The binder covers an exposed strand edge and the neighbouring helices of a GDSL-like lipase/acylhydrolase from Bacteroidota. This surface is largely hydrophobic, with lysines along its rim. Every structure and binding outcome here is computed, and none has been measured.

Target sequence: MKYYEVKIDTPSLILFERYLKECKANGINIVFVYTPEYIEGQLFVKNRKQIIDLYTNFSVKYKIPFYDYSKDTMSYQKKYFYNALHLNKTGAELFTTRLTQKLKSIYTTNH

Starting binder: MERELTVIMSGGEISANLSDLDSDDDALFVFYVDGYFFLVDKEGNVREISEDDVDGDRFVRFRLN

At the outset, the binder's first strand pairs with target N29, V31 and V33, while its other strands cover the helix running from K89 to Y107. Each design makes one swap in the parent sequence, the best binder so far. Swapped residues are always the binder's, and the residues they touch are the target's.

M9->K replaces a first-strand methionine lying against V33, T35, F95 and L99. Predicted affinity is lower, and the model cannot place the binder reliably. Burying a charge in this greasy patch is probably costly.

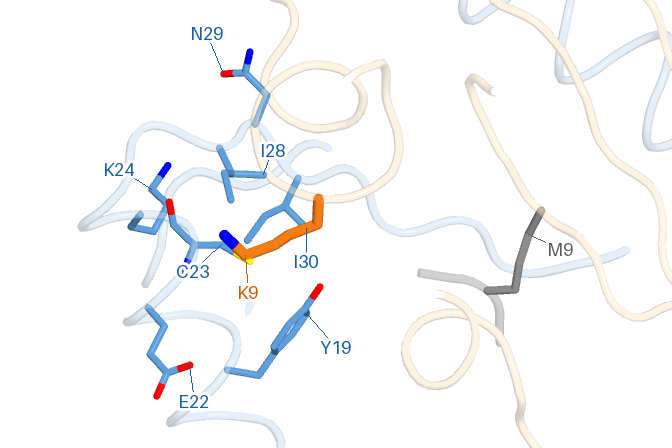
M9->K laid onto the parent's pose near target Y19, C23, I28 and I30, with the old side chain gray, the new one orange and target residues blue. Here and below, any dashes link polar atoms that lie close in one sampled model; the text follows the consensus of the predictions, so the two can differ.

On the same strand, V7->I enlarges a valine that touches V31, V33 and L103. The swap is predicted to impair binding and leaves the pose uncertain. Both residues are hydrophobic, so space may be the limitation.

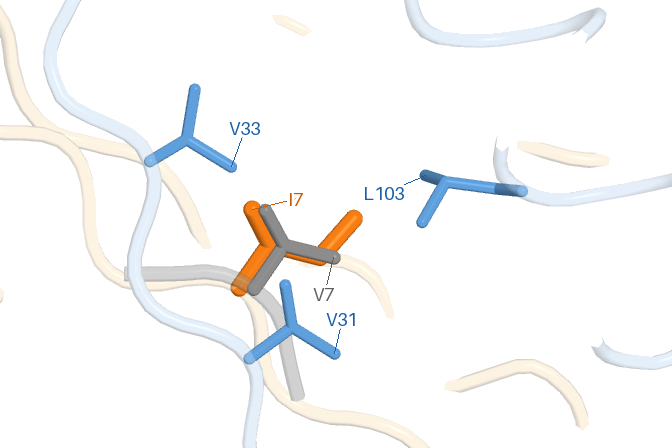
V7->I with target V31, V33 and L103.

D34->Y alters a loop aspartate that rests on H86 and L87 and hydrogen bonds to the L87 backbone. This design is less likely to bind, by the model, and has no dependable placement. A bulky ring probably cannot reproduce the short aspartate's bond.

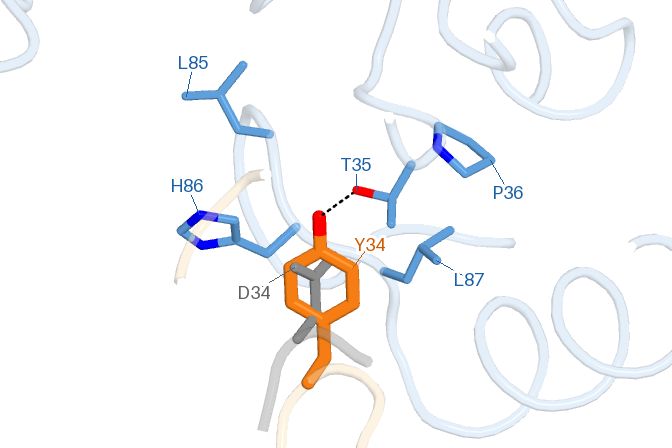
D34->Y with target L85, H86 and L87.

S10->E changes a first-strand serine that pairs with V33, touches Y34 and hydrogen bonds to T35. The modelled interaction gets weaker, with no clear pose. Glutamate may be too long and too charged for this closely paired spot.

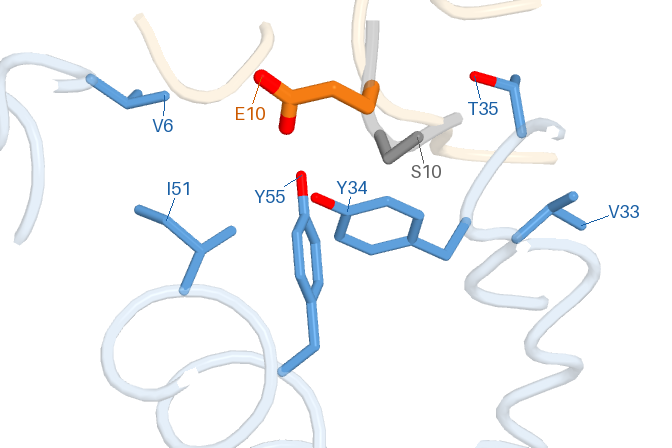
S10->E with target V33, Y34 and T35.

K42->R swaps a loop lysine whose backbone hydrogen bonds to K104. Predicted affinity is much higher. Arginine keeps that bond, while binder T6 gains a hydrogen bond to Y19, binder A16 reaches Y19, and a few contacts elsewhere lapse. The new side chain makes no evident contact, so the gain lacks a direct explanation. This design becomes the parent sequence.

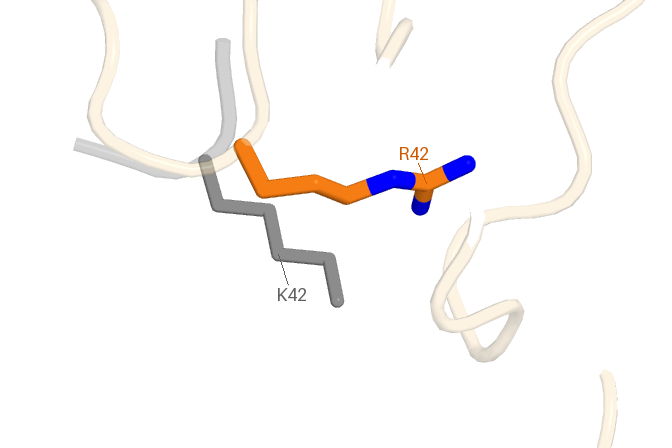
K42->R, with no target residue close enough to draw.

M9->K is tried on this new parent, where the methionine touches V33, F95 and L99. It is predicted to be very damaging, and again no trustworthy pose emerges. The repeat supports the idea that this patch disfavors charge.

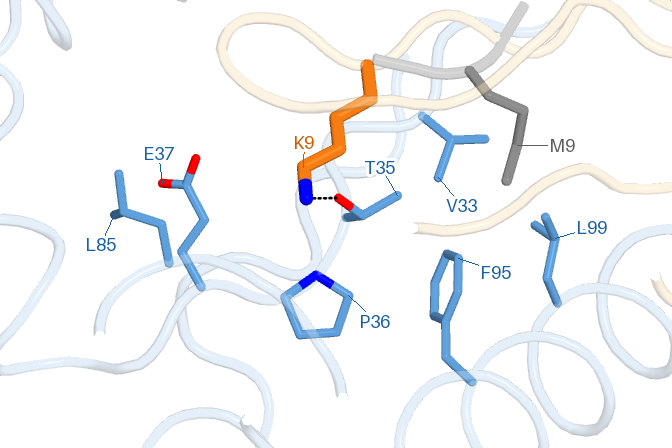
M9->K with target V33, T35, F95 and L99.

Y36->S removes a fourth-strand ring that lies across N88, K89 and A92 and hydrogen bonds to the K89 backbone. The modelled interaction gets far weaker, and the binder's position becomes uncertain. This parent may depend on the surface the ring covers.

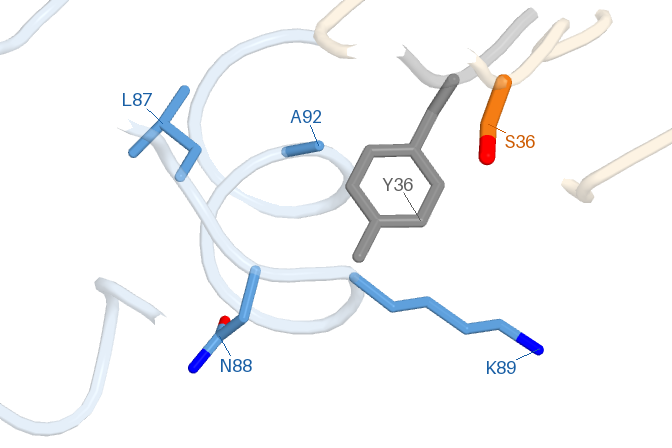
Y36->S with target N88, K89 and A92.

R3->S shortens an arginine at the start of the first strand that hydrogen bonds to the Y107 backbone. The swap is predicted to be tolerated, and the parent stays. Serine makes no lasting contact, suggesting that this peripheral bond adds little.

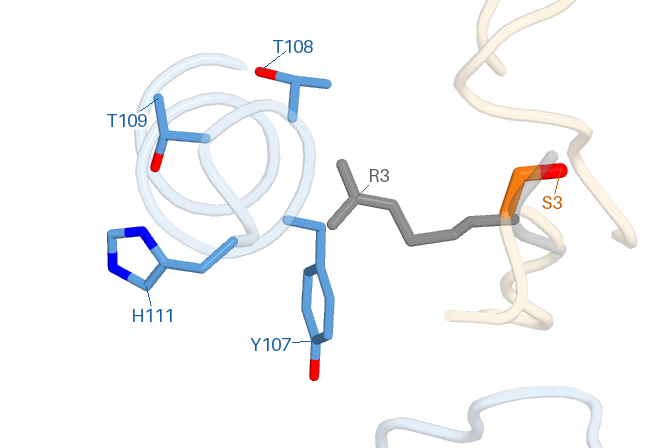
R3->S with target Y107, T108 and T109.

M9->F puts a ring where methionine meets V33, F95 and L99. Predicted affinity falls. Phenylalanine keeps those neighbours and adds T35, so lost contact is not the explanation. Together with the lysine results, this suggests a site that prefers a side chain both nonpolar and flexible.

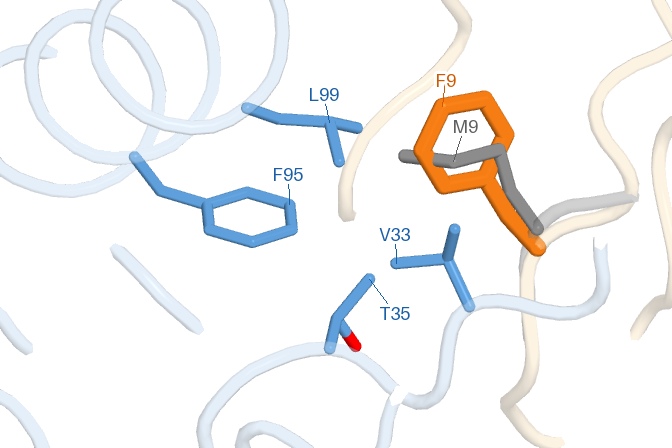
M9->F with target V33, T35, F95 and L99.

E48->Q neutralizes a fifth-strand glutamate that forms a salt bridge with K89. The design is much less likely to bind, by the model. Glutamine still hydrogen bonds to K89, but binder T6 loses its bond to Y19, and binder V7 and I14 leave L103 and F16. The penalty could reflect these wider shifts, so it cannot be pinned on charge alone.

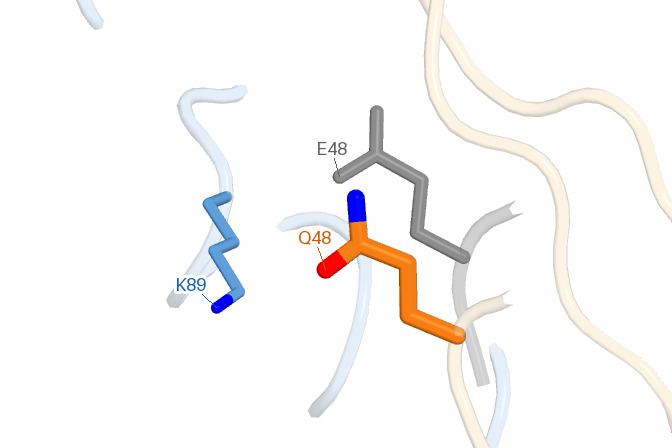
E48->Q with target K89.

L21->S replaces a loop leucine resting against Y107. This is predicted to impair binding severely. Serine has no steady partner, and binder R3 and T6 lose their hydrogen bonds to Y107 and Y19, although some packing appears elsewhere. Leucine plausibly steadies this end of the interface by covering the tyrosine ring.

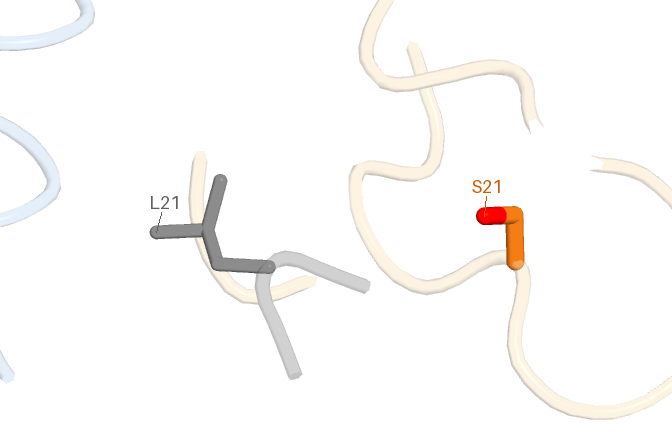
L21->S, with the old binder laid onto the new pose and no target residue close enough to draw.

Y36->F removes only the hydroxyl from the ring that covers N88, K89 and A92 and bonds to the K89 backbone. Predicted affinity is about the same, and the swap is not kept. Phenylalanine loses the hydrogen bond but retains the packing, so in this parent the ring seems to matter more than the hydroxyl.

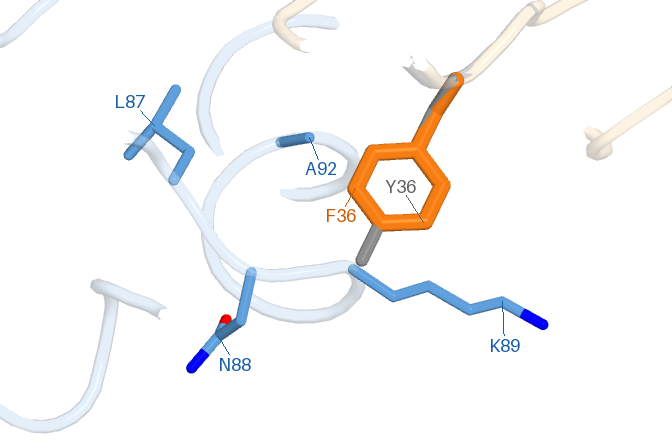
Y36->F with target N88, K89 and A92.

In the third strand, F29->L shrinks a phenylalanine that contacts L103. The modelled interaction weakens sharply, and no pose is convincing. The ring may fill space that leucine cannot, either against the helix or within the binder's own fold.

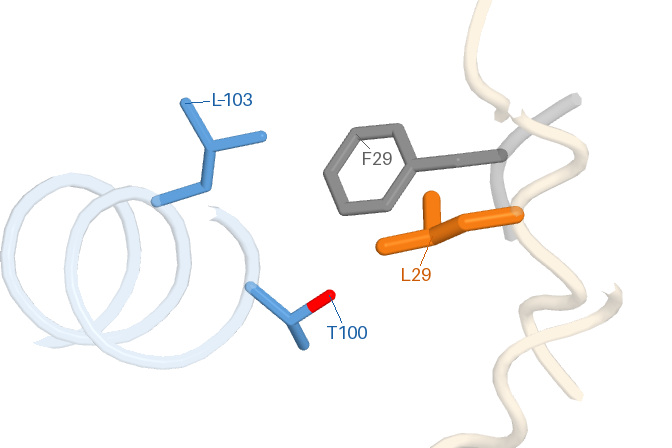
F29->L with target T100 and L103.

E4->I changes a first-strand glutamate that touches I28 and pairs through its backbone with N29. The swap is predicted to be advantageous, and this design becomes the parent sequence. Isoleucine lies against Y107, while binder R3 takes over the contacts with I28 and N29 and bonds to the N26 backbone.

The strand has slipped by one residue, turning its side chains to the opposite face. Binder L5, V7 and M9 now pair with the target strand, and M9 touches F32, Y34 and Y55. Isoleucine's liking for strands and its nonpolar contact with Y107 may favor this arrangement. Earlier lessons about this strand may therefore no longer apply.

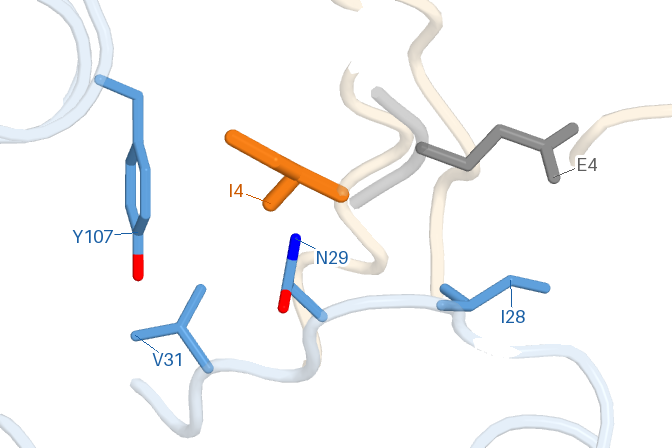
E4->I with target I28, N29, V31 and Y107.

I8->T makes a first-strand residue that now touches L99 smaller and more polar. Predicted affinity hardly changes, so the parent stays. Threonine contacts V33 instead, and binder F31 gains T96 and L103. Its branched shape may preserve enough of the fit.

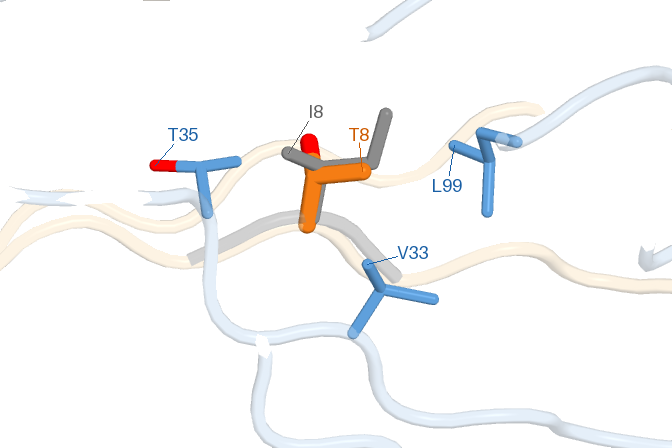
I8->T with target V33, T35 and L99.

F38->L replaces a fourth-strand ring lying on A92, E93 and T96. The model finds this design about as likely to bind, and it is not adopted. Leucine reaches the same residues, which suggests that aromaticity is unnecessary here.

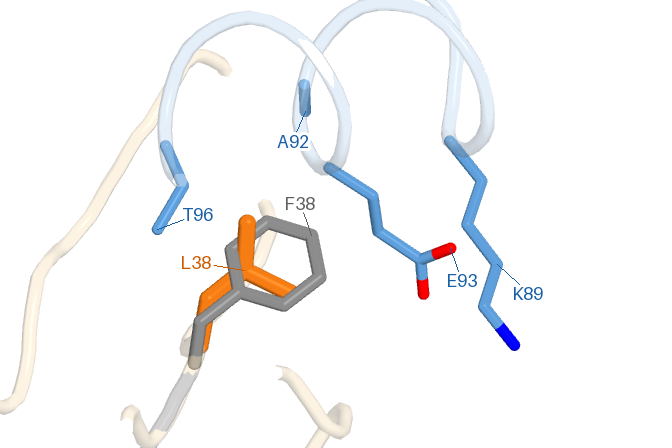
F38->L with target A92, E93 and T96.

E48->A removes the side chain that forms the salt bridge with K89. This is predicted to be tolerated, and the parent is unchanged. Alanine only grazes the lysine, so the bridge appears dispensable here. Glutamine's large penalty arose in a different parent, and the contacts do not explain the contrast.

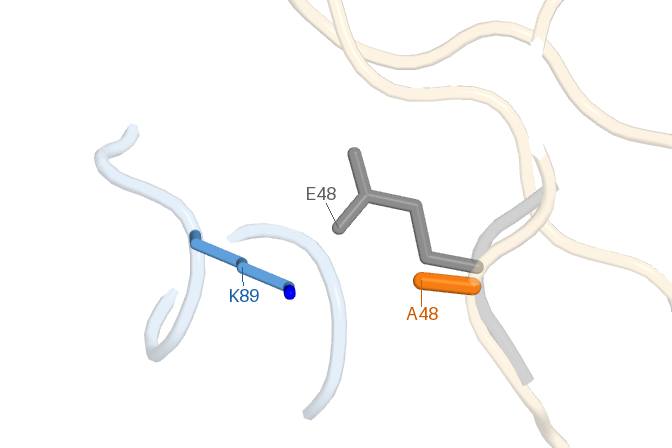
E48->A with target K89.

Y36->T puts a small polar residue in place of the ring that covers N88, K89 and A92. The modelled interaction holds about level, and the parent is retained. Threonine makes only faint contact with K89, so the ring is not always needed. The contrast with serine could reflect threonine's greater strand preference or the different parent.

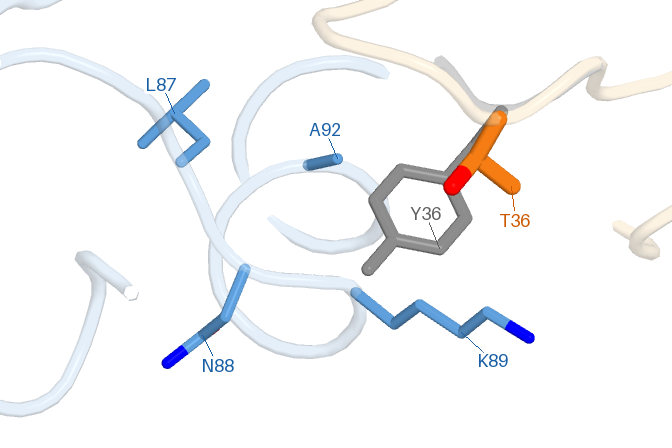
Y36->T with target N88, K89 and A92.

F38->M offers a flexible chain in place of the ring on A92, E93 and T96. Predicted affinity is essentially unchanged, and the swap is not carried forward. Like leucine, methionine keeps these contacts, consistent with a site that accepts several sizeable hydrophobic shapes.

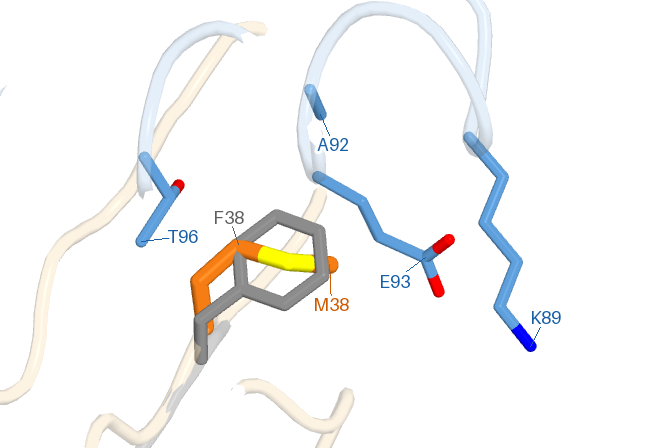
F38->M with target A92, E93 and T96.

The best design overall carries K42->R and E4->I. Its modelled interface is confident, and it is predicted to bind far better than the starting binder.

Its sequence is: MERILTVIMSGGEISANLSDLDSDDDALFVFYVDGYFFLVDREGNVREISEDDVDGDRFVRFRLN

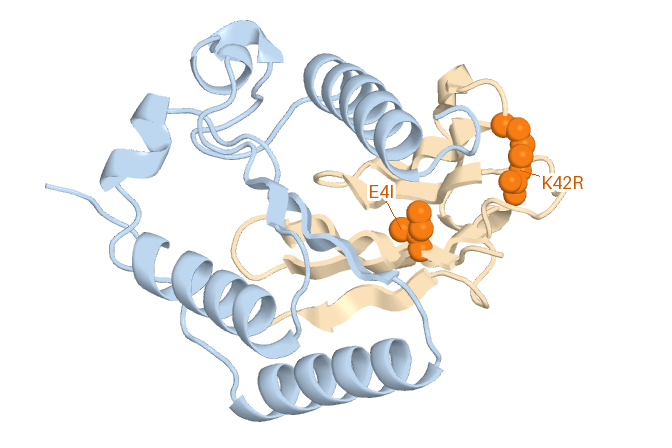
The whole final complex, with the target pale blue, the binder pale orange and the side chains that differ from the start as orange spheres.

For this target, the predictions favor a binder strand paired along target N29 to T35, with hydrophobic cover on both sides. On one side, binder L5, V7, I14 and F62 cover the patch around target F16 and Y19. On the other, binder F29, F31 and V33 meet the helix face bearing target F95, L99 and L103, while binder I4 and L21 cover target Y107. Several of these contacts are untested by swaps.

At individual binder positions, the predictions favor isoleucine at 4, leucine at 21, phenylalanine at 29, a short hydrogen-bonding aspartate at 34 and, for unclear reasons, arginine at 42. Position 38 accepts varied hydrophobic residues. Positions 36 and 48 tolerate threonine and alanine respectively in the best design, though serine and glutamine there are predicted to be very damaging in an earlier parent.

The predictions argue against shrinking binder L21 or F29, putting a ring at 34, or adding charge or bulk where the paired strand fits closely. That last caution comes from positions 7, 9 and 10 before the strand slipped, so check which way each side chain faces before applying it.